Designing a nanobody against a DUSAM domain-containing protein

How do you cover a patch of leucines and phenylalanines when arginines stand right beside it? Hydrocarbon tends to leave water, while a charged group needs either water or a polar partner. That was the problem posed by a helical site on our target, a DUSAM domain-containing protein from Archangiaceae. Every structure and binding effect here was computed rather than measured.

The target sequence: MRALLRRTAPTAAINEAETEEALKSPEGAEALMGMVLSRFRESARRFLNSMYRMTSLRDSGDIEGACQQMCDVLAVEVVPRFRQAAEEQLKGLK

The starting nanobody: QVQLVESGGGLVQPGRSLRLSCAASGYIIGDSLVAWYRQAPGKQRELVASIWILDLTDYADSVKGRFTISRDNGKNTVYLQMNSLKPEDTAVYYCNVPDIAYWGQGTQVTVSS

Residues are numbered sequentially along each chain, not by an antibody scheme. At the outset, binder L33 in CDR1 lay against target A44, L48 and F82. CDR2 covered target L37, F40 and R41, and CDR3 reached target F47 and R81. Each trial was built on the best design so far, the current lead, and compared with it.

Trial 1. In the I100->E variant, predicted recognition of the target was about equal to that of the starting design. Neither isoleucine nor glutamate made a steady contact from this CDR3 position, which may be why the new charge mattered so little. The starting design remained the current lead.

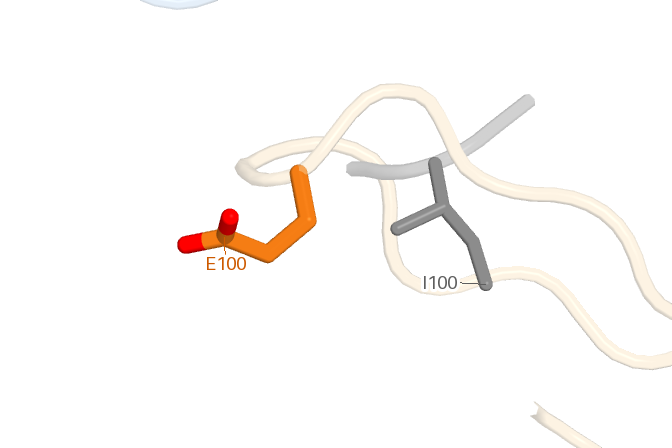
Binder I100->E is shown with the old side chain gray and the new one orange, with no target residue, otherwise blue, near enough to draw. Each close-up shows one of several predicted models, with close polar atoms joined by dashes; the text follows the consensus of the predictions, so the two can differ.

Trial 2. For the binder carrying S50->E, L54->A and T57->L, all in CDR2, predicted association was disfavored relative to the current lead. The variant could not be placed reliably on the target. Binder L54 had rested on target L4 and L37, so shortening it may have cost hydrophobic contact, but the three effects could not be separated. None of the mutations was kept.

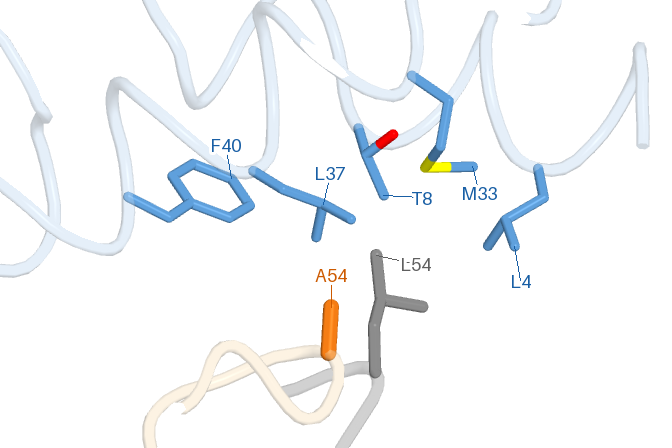
Binder L54->A is overlaid on the earlier pose, with target L4, T8, M33, L37 and F40.

Trial 3. The P98->G variant showed improved predicted binding and became the current lead. Proline in CDR3 had leaned on target F47, whereas glycine only grazed F47, L48 and M51. Meanwhile, binder L33 reached target F47, and binder W52 traded target R81 for A44 and V79. Removing the rigid ring perhaps let the neighboring loops settle more closely.

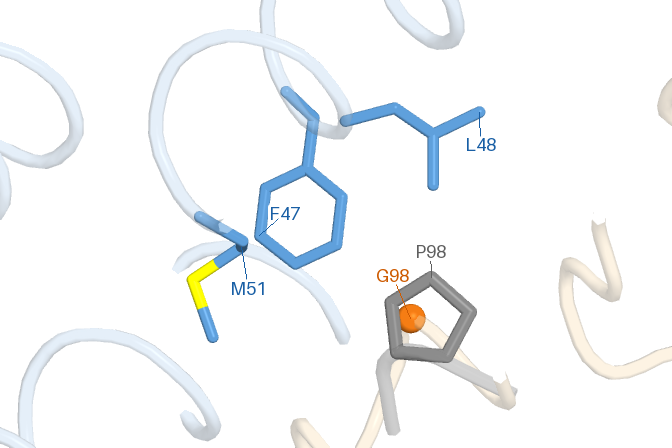
Binder P98->G appears beside target F47, L48 and M51.

Trial 4. Modelled binding after D99->E improved, and the mutation was carried forward. Both acids lay against target R81 and formed a salt bridge with it. Glutamate's extra methylene may have given this CDR3 side chain a more comfortable reach, although the contacts themselves showed no difference.

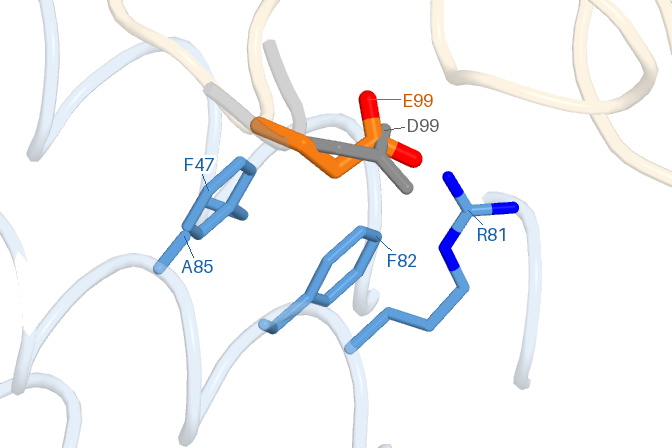
Binder D99->E is shown with target F47, R81, F82 and A85.

Trial 5. T57->S was predicted to be roughly neutral for binding, and the current lead stood. This CDR2 residue made a backbone hydrogen bond to target R41 before and after, so threonine's methyl group apparently contributed little.

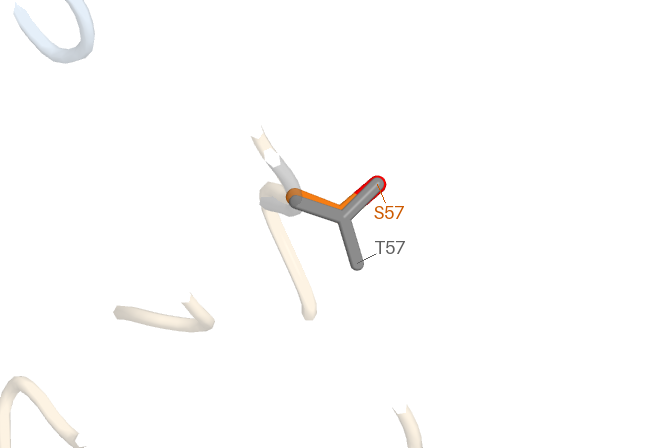
Binder T57->S is shown with no target residue close enough to draw.

Trial 6. The computed interaction between the target and the T57->D variant was essentially unaffected. Aspartate preserved the backbone hydrogen bond and added a salt bridge to target R41. Pairing charges means giving up some of their hydration, which may have cancelled the gain. Threonine stayed.

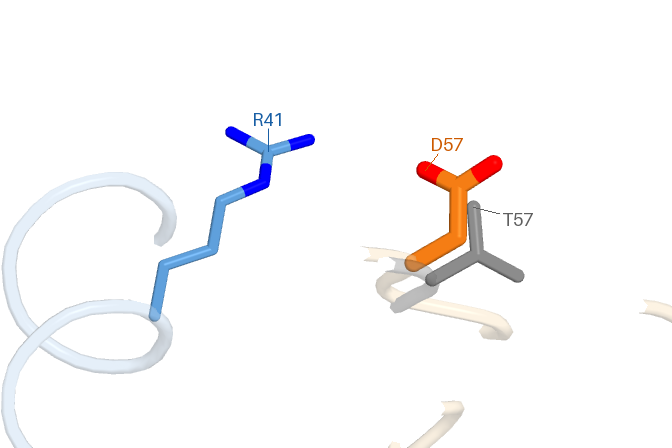
Binder T57->D appears next to target R41.

Trial 7. With W52->F and L56->V together, predicted recognition about matched that of the current lead. In CDR2, phenylalanine held tryptophan's contacts with target F40 and F82, exchanging A44 and V79 for R81. Valine, like leucine, met target L37, F40 and R41, and binder L54 gained F40. Smaller hydrophobic residues seemed adequate, but the pair was not adopted.

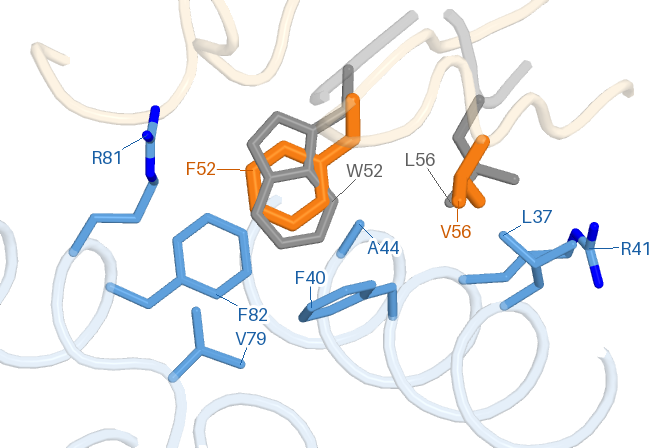
Binder W52->F and L56->V are shown among target L37, F40, R41, A44, V79, R81 and F82.

Trial 8. For the binder carrying S50->E alone, predicted association was strongly disfavored, and serine was retained. That small CDR2 residue had only brushed target L48. With glutamate, no dependable complex emerged, so I can only infer that a long, charged side chain fitted badly beside the leucine. It may also have contributed to the setback in trial 2.

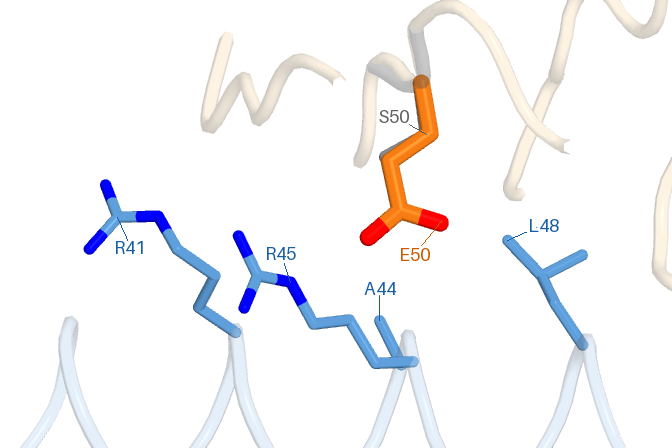
Binder S50->E is superimposed on the earlier pose, near target R41, A44, R45 and L48.

Trial 9. The G98->K variant showed reduced predicted binding and was dropped. Where glycine had made only glancing contacts, lysine lay against target F47 and A85, but it also brought positive charge close to target R81. Binder D31 lost its salt bridge to that arginine, and binder W52 lost target A44 and V79. Repulsion plausibly outweighed the added packing and some new framework contacts.

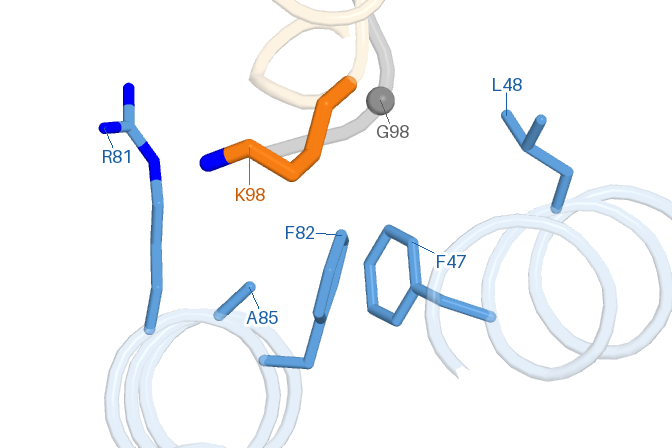
Binder G98->K is drawn with target F47, L48, R81, F82 and A85.

Trial 10. After S32->A, W52->F and I100->E, modelled binding improved, and all three entered the current lead. Binder position 32 still skimmed target R81, and position 100 now skimmed target M51 as well as Q89. Binder F52 again traded target A44 and V79 for R81, while binder E99 lost its packing against R81. These shifts did not clearly explain the gain. Two of the mutations had appeared in neutral trials, but on other backgrounds, so we could not simply credit the alanine.

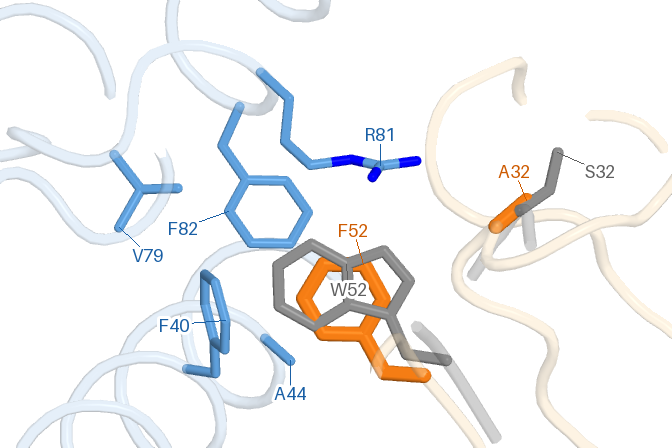
Binder W52->F and S32->A appear with target F40, A44, V79, R81 and F82.

Trial 11. I53->V with L56->V was predicted to be beneficial, and both were kept. Binder V53 stayed on target F40, while V56 retained target L37 and R41 but left F40, which binder L54 picked up. Binder D58 lost packing against target R45, though their salt bridge remained. Trimming two side chains may have seated CDR2 more snugly.

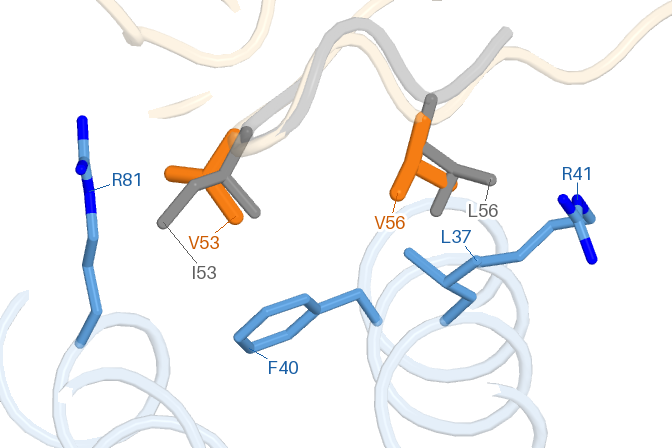
Binder L56->V and I53->V are shown beside target L37, F40, R41 and R81.

Trial 12. With F52->V, L54->Y and D58->R, the computed interaction suffered badly, and the current lead stood. No credible binding arrangement was found. Binder F52 had covered target F40, A44, R81 and F82, L54 had met target T8, L37 and F40, and D58 had paired with target R45. Reversing that charge was one suspect, but so was reshaping the two hydrophobic contacts.

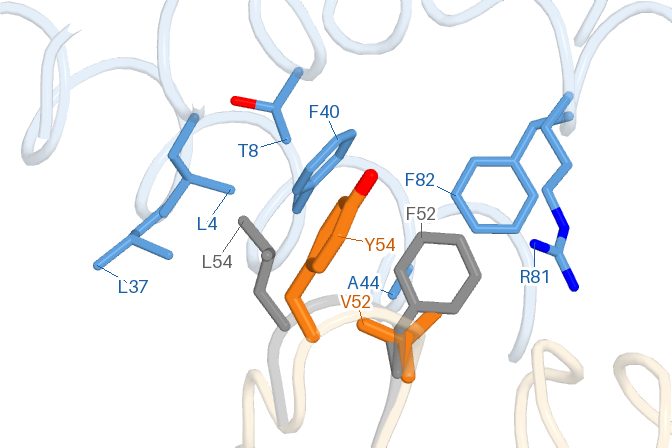
Binder L54->Y and F52->V are overlaid on the earlier pose, with target L4, T8, L37, F40, A44, R81 and F82.

Trial 13. In the A101->G variant, predicted recognition was level with that of the current lead. Alanine in CDR3 had lightly touched target M51 and T55, and glycine grazed only M51. The methyl group seemed dispensable, but with nothing gained, alanine stayed.

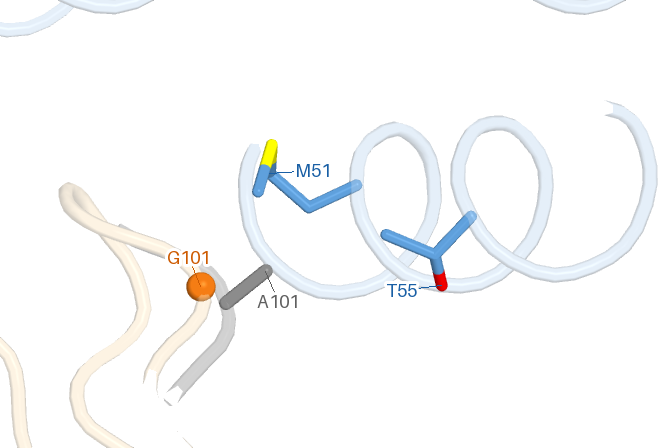
Binder A101->G is drawn near target M51 and T55.

Trial 14. For the binder carrying D58->G, modelled association was heavily disfavored, and the mutation was discarded. Aspartate had rested against target R41 and formed a salt bridge with target R45, whereas glycine merely brushed target L48. The nanobody shifted: its L33 left target A44, L48 and F82 for M51, and its own R45 came close to the like-charged target R58. This single mutation suggested that the acid helped hold the whole binder in register.

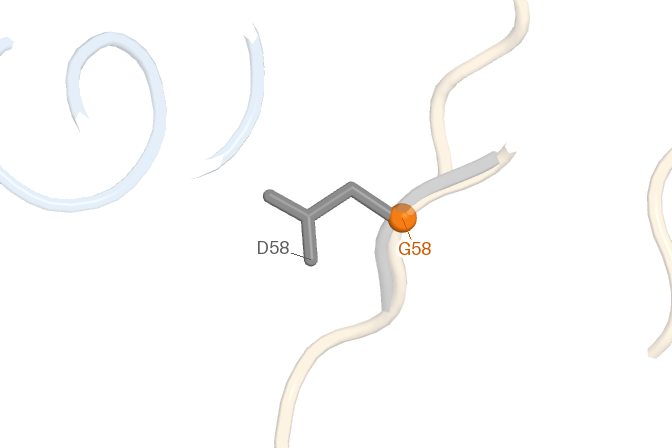
Binder D58->G is shown with the old binder laid onto the new pose and no target residue near enough to draw.

Trial 15. The variant with D58->A and E99->Q showed sharply reduced predicted binding and was set aside. Alanine made no lasting contact. Glutamine lay against target R81 and F82, but lacked glutamate's salt bridge to R81 and its backbone hydrogen bond to target Q89. Removing acidic partners from two target arginines probably did the damage, though each mutation's share was unknown.

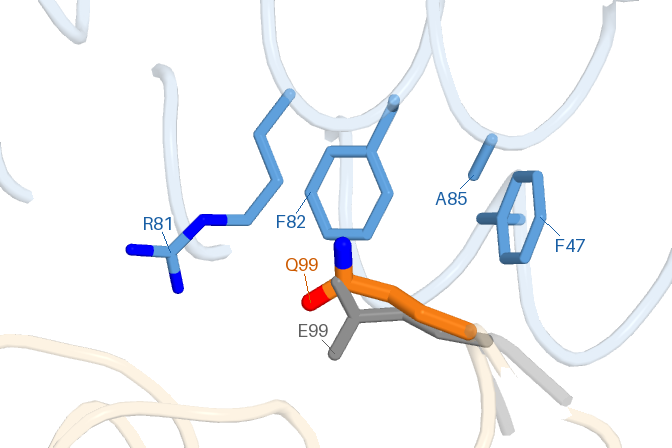
Binder E99->Q appears with target F47, R81, F82 and A85.

Trial 16. After D31->R, F52->W and G98->R, computed binding deteriorated greatly, and none was kept. Binder R31 lost aspartate's salt bridge to target R81 and found no steady partner. Tryptophan retained target F40, R81 and F82 but not A44, and binder R98 scarcely reached target F47 and M51. Since tryptophan had served in earlier leads, I suspected the added positive charge, although nothing isolated it.

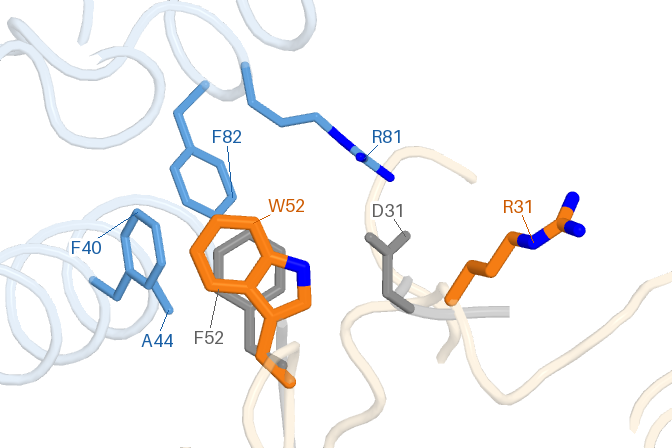
Binder F52->W and D31->R are shown with target F40, A44, R81 and F82.

Trial 17. L33->P was predicted to be highly detrimental, so leucine remained. It had spanned target A44, L48 and F82, and proline reached only F82. Binder Y37 gained a hydrogen bond to the backbone of target L48, evidently too little compensation. Besides covering less hydrophobic surface, proline lacks a backbone NH and may have distorted CDR1.

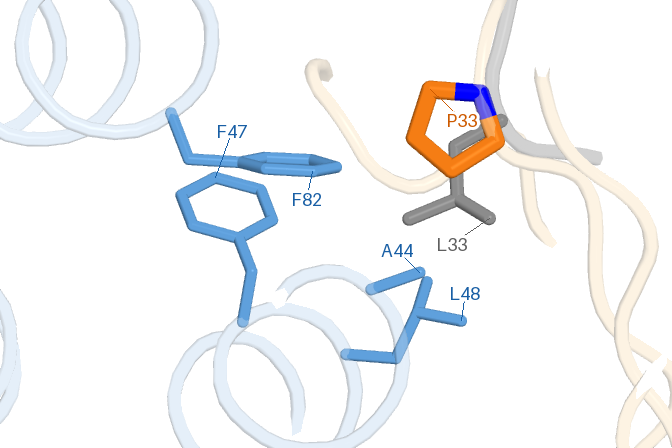
Binder L33->P is drawn beside target A44, F47, L48 and F82.

Trial 18. With L33->F and F52->L, the modelled interaction suffered severely, and the swap was rejected. The original residues had shared target A44 and F82, but the variant yielded no trustworthy placement. Its overall composition was unchanged, which suggested that this patch needed particular shapes in particular places.

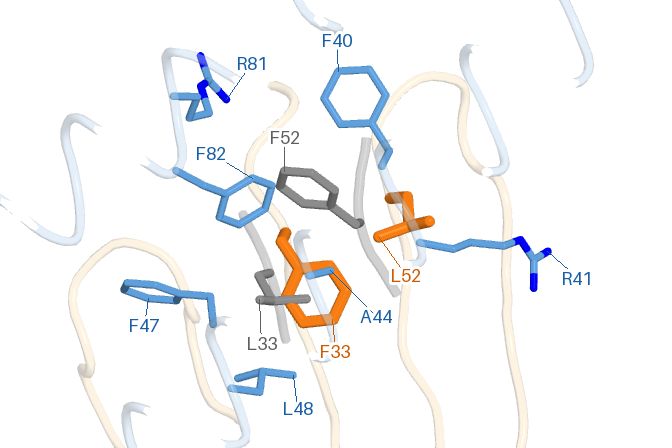
Binder F52->L and L33->F appear among target F40, R41, A44, F47, L48, R81 and F82.

The best design overall was the one from trial 11, predicted to bind far better than the start. It carried S32->A, W52->F, I53->V, L56->V, P98->G, D99->E and I100->E.

Its sequence: QVQLVESGGGLVQPGRSLRLSCAASGYIIGDALVAWYRQAPGKQRELVASIFVLDVTDYADSVKGRFTISRDNGKNTVYLQMNSLKPEDTAVYYCNVGEEAYWGQGTQVTVSS

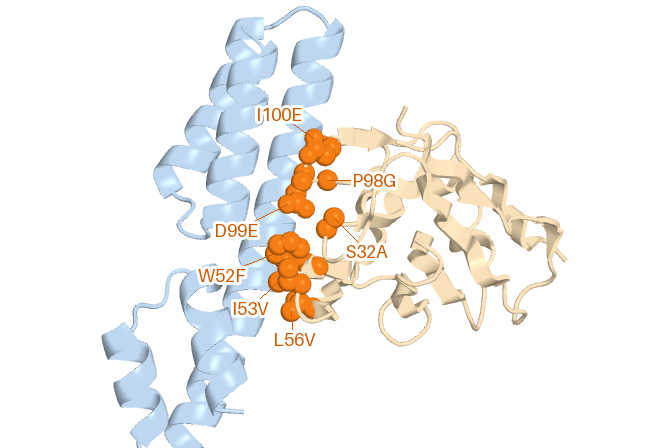
The whole final complex shows the target in pale blue and the binder in pale orange, with side chains that differ from the start as orange spheres.

So what did this target want? The predictions favored a well-fitted hydrophobic center: leucine at binder position 33 against target A44, L48 and F82, and an aromatic ring at 52 against target F40 and F82. Modest aliphatic residues at binder 53, 54 and 56 extended that cover around target L37 and F40.

Around the center, they favored acids facing arginines, with binder D58 on target R45, and binder D31 and E99 on target R81. Not every salt bridge paid, since one more from binder position 57 brought no predicted gain. Small residues fared best among those tried at binder 50 and 98, namely serine and glycine, while 57 and 101 tolerated change.

The predictions argued against glutamate at binder 50, proline at 33, exchanging the side chains of 33 and 52, removing the acid at 58, and bringing positive charge near target R81.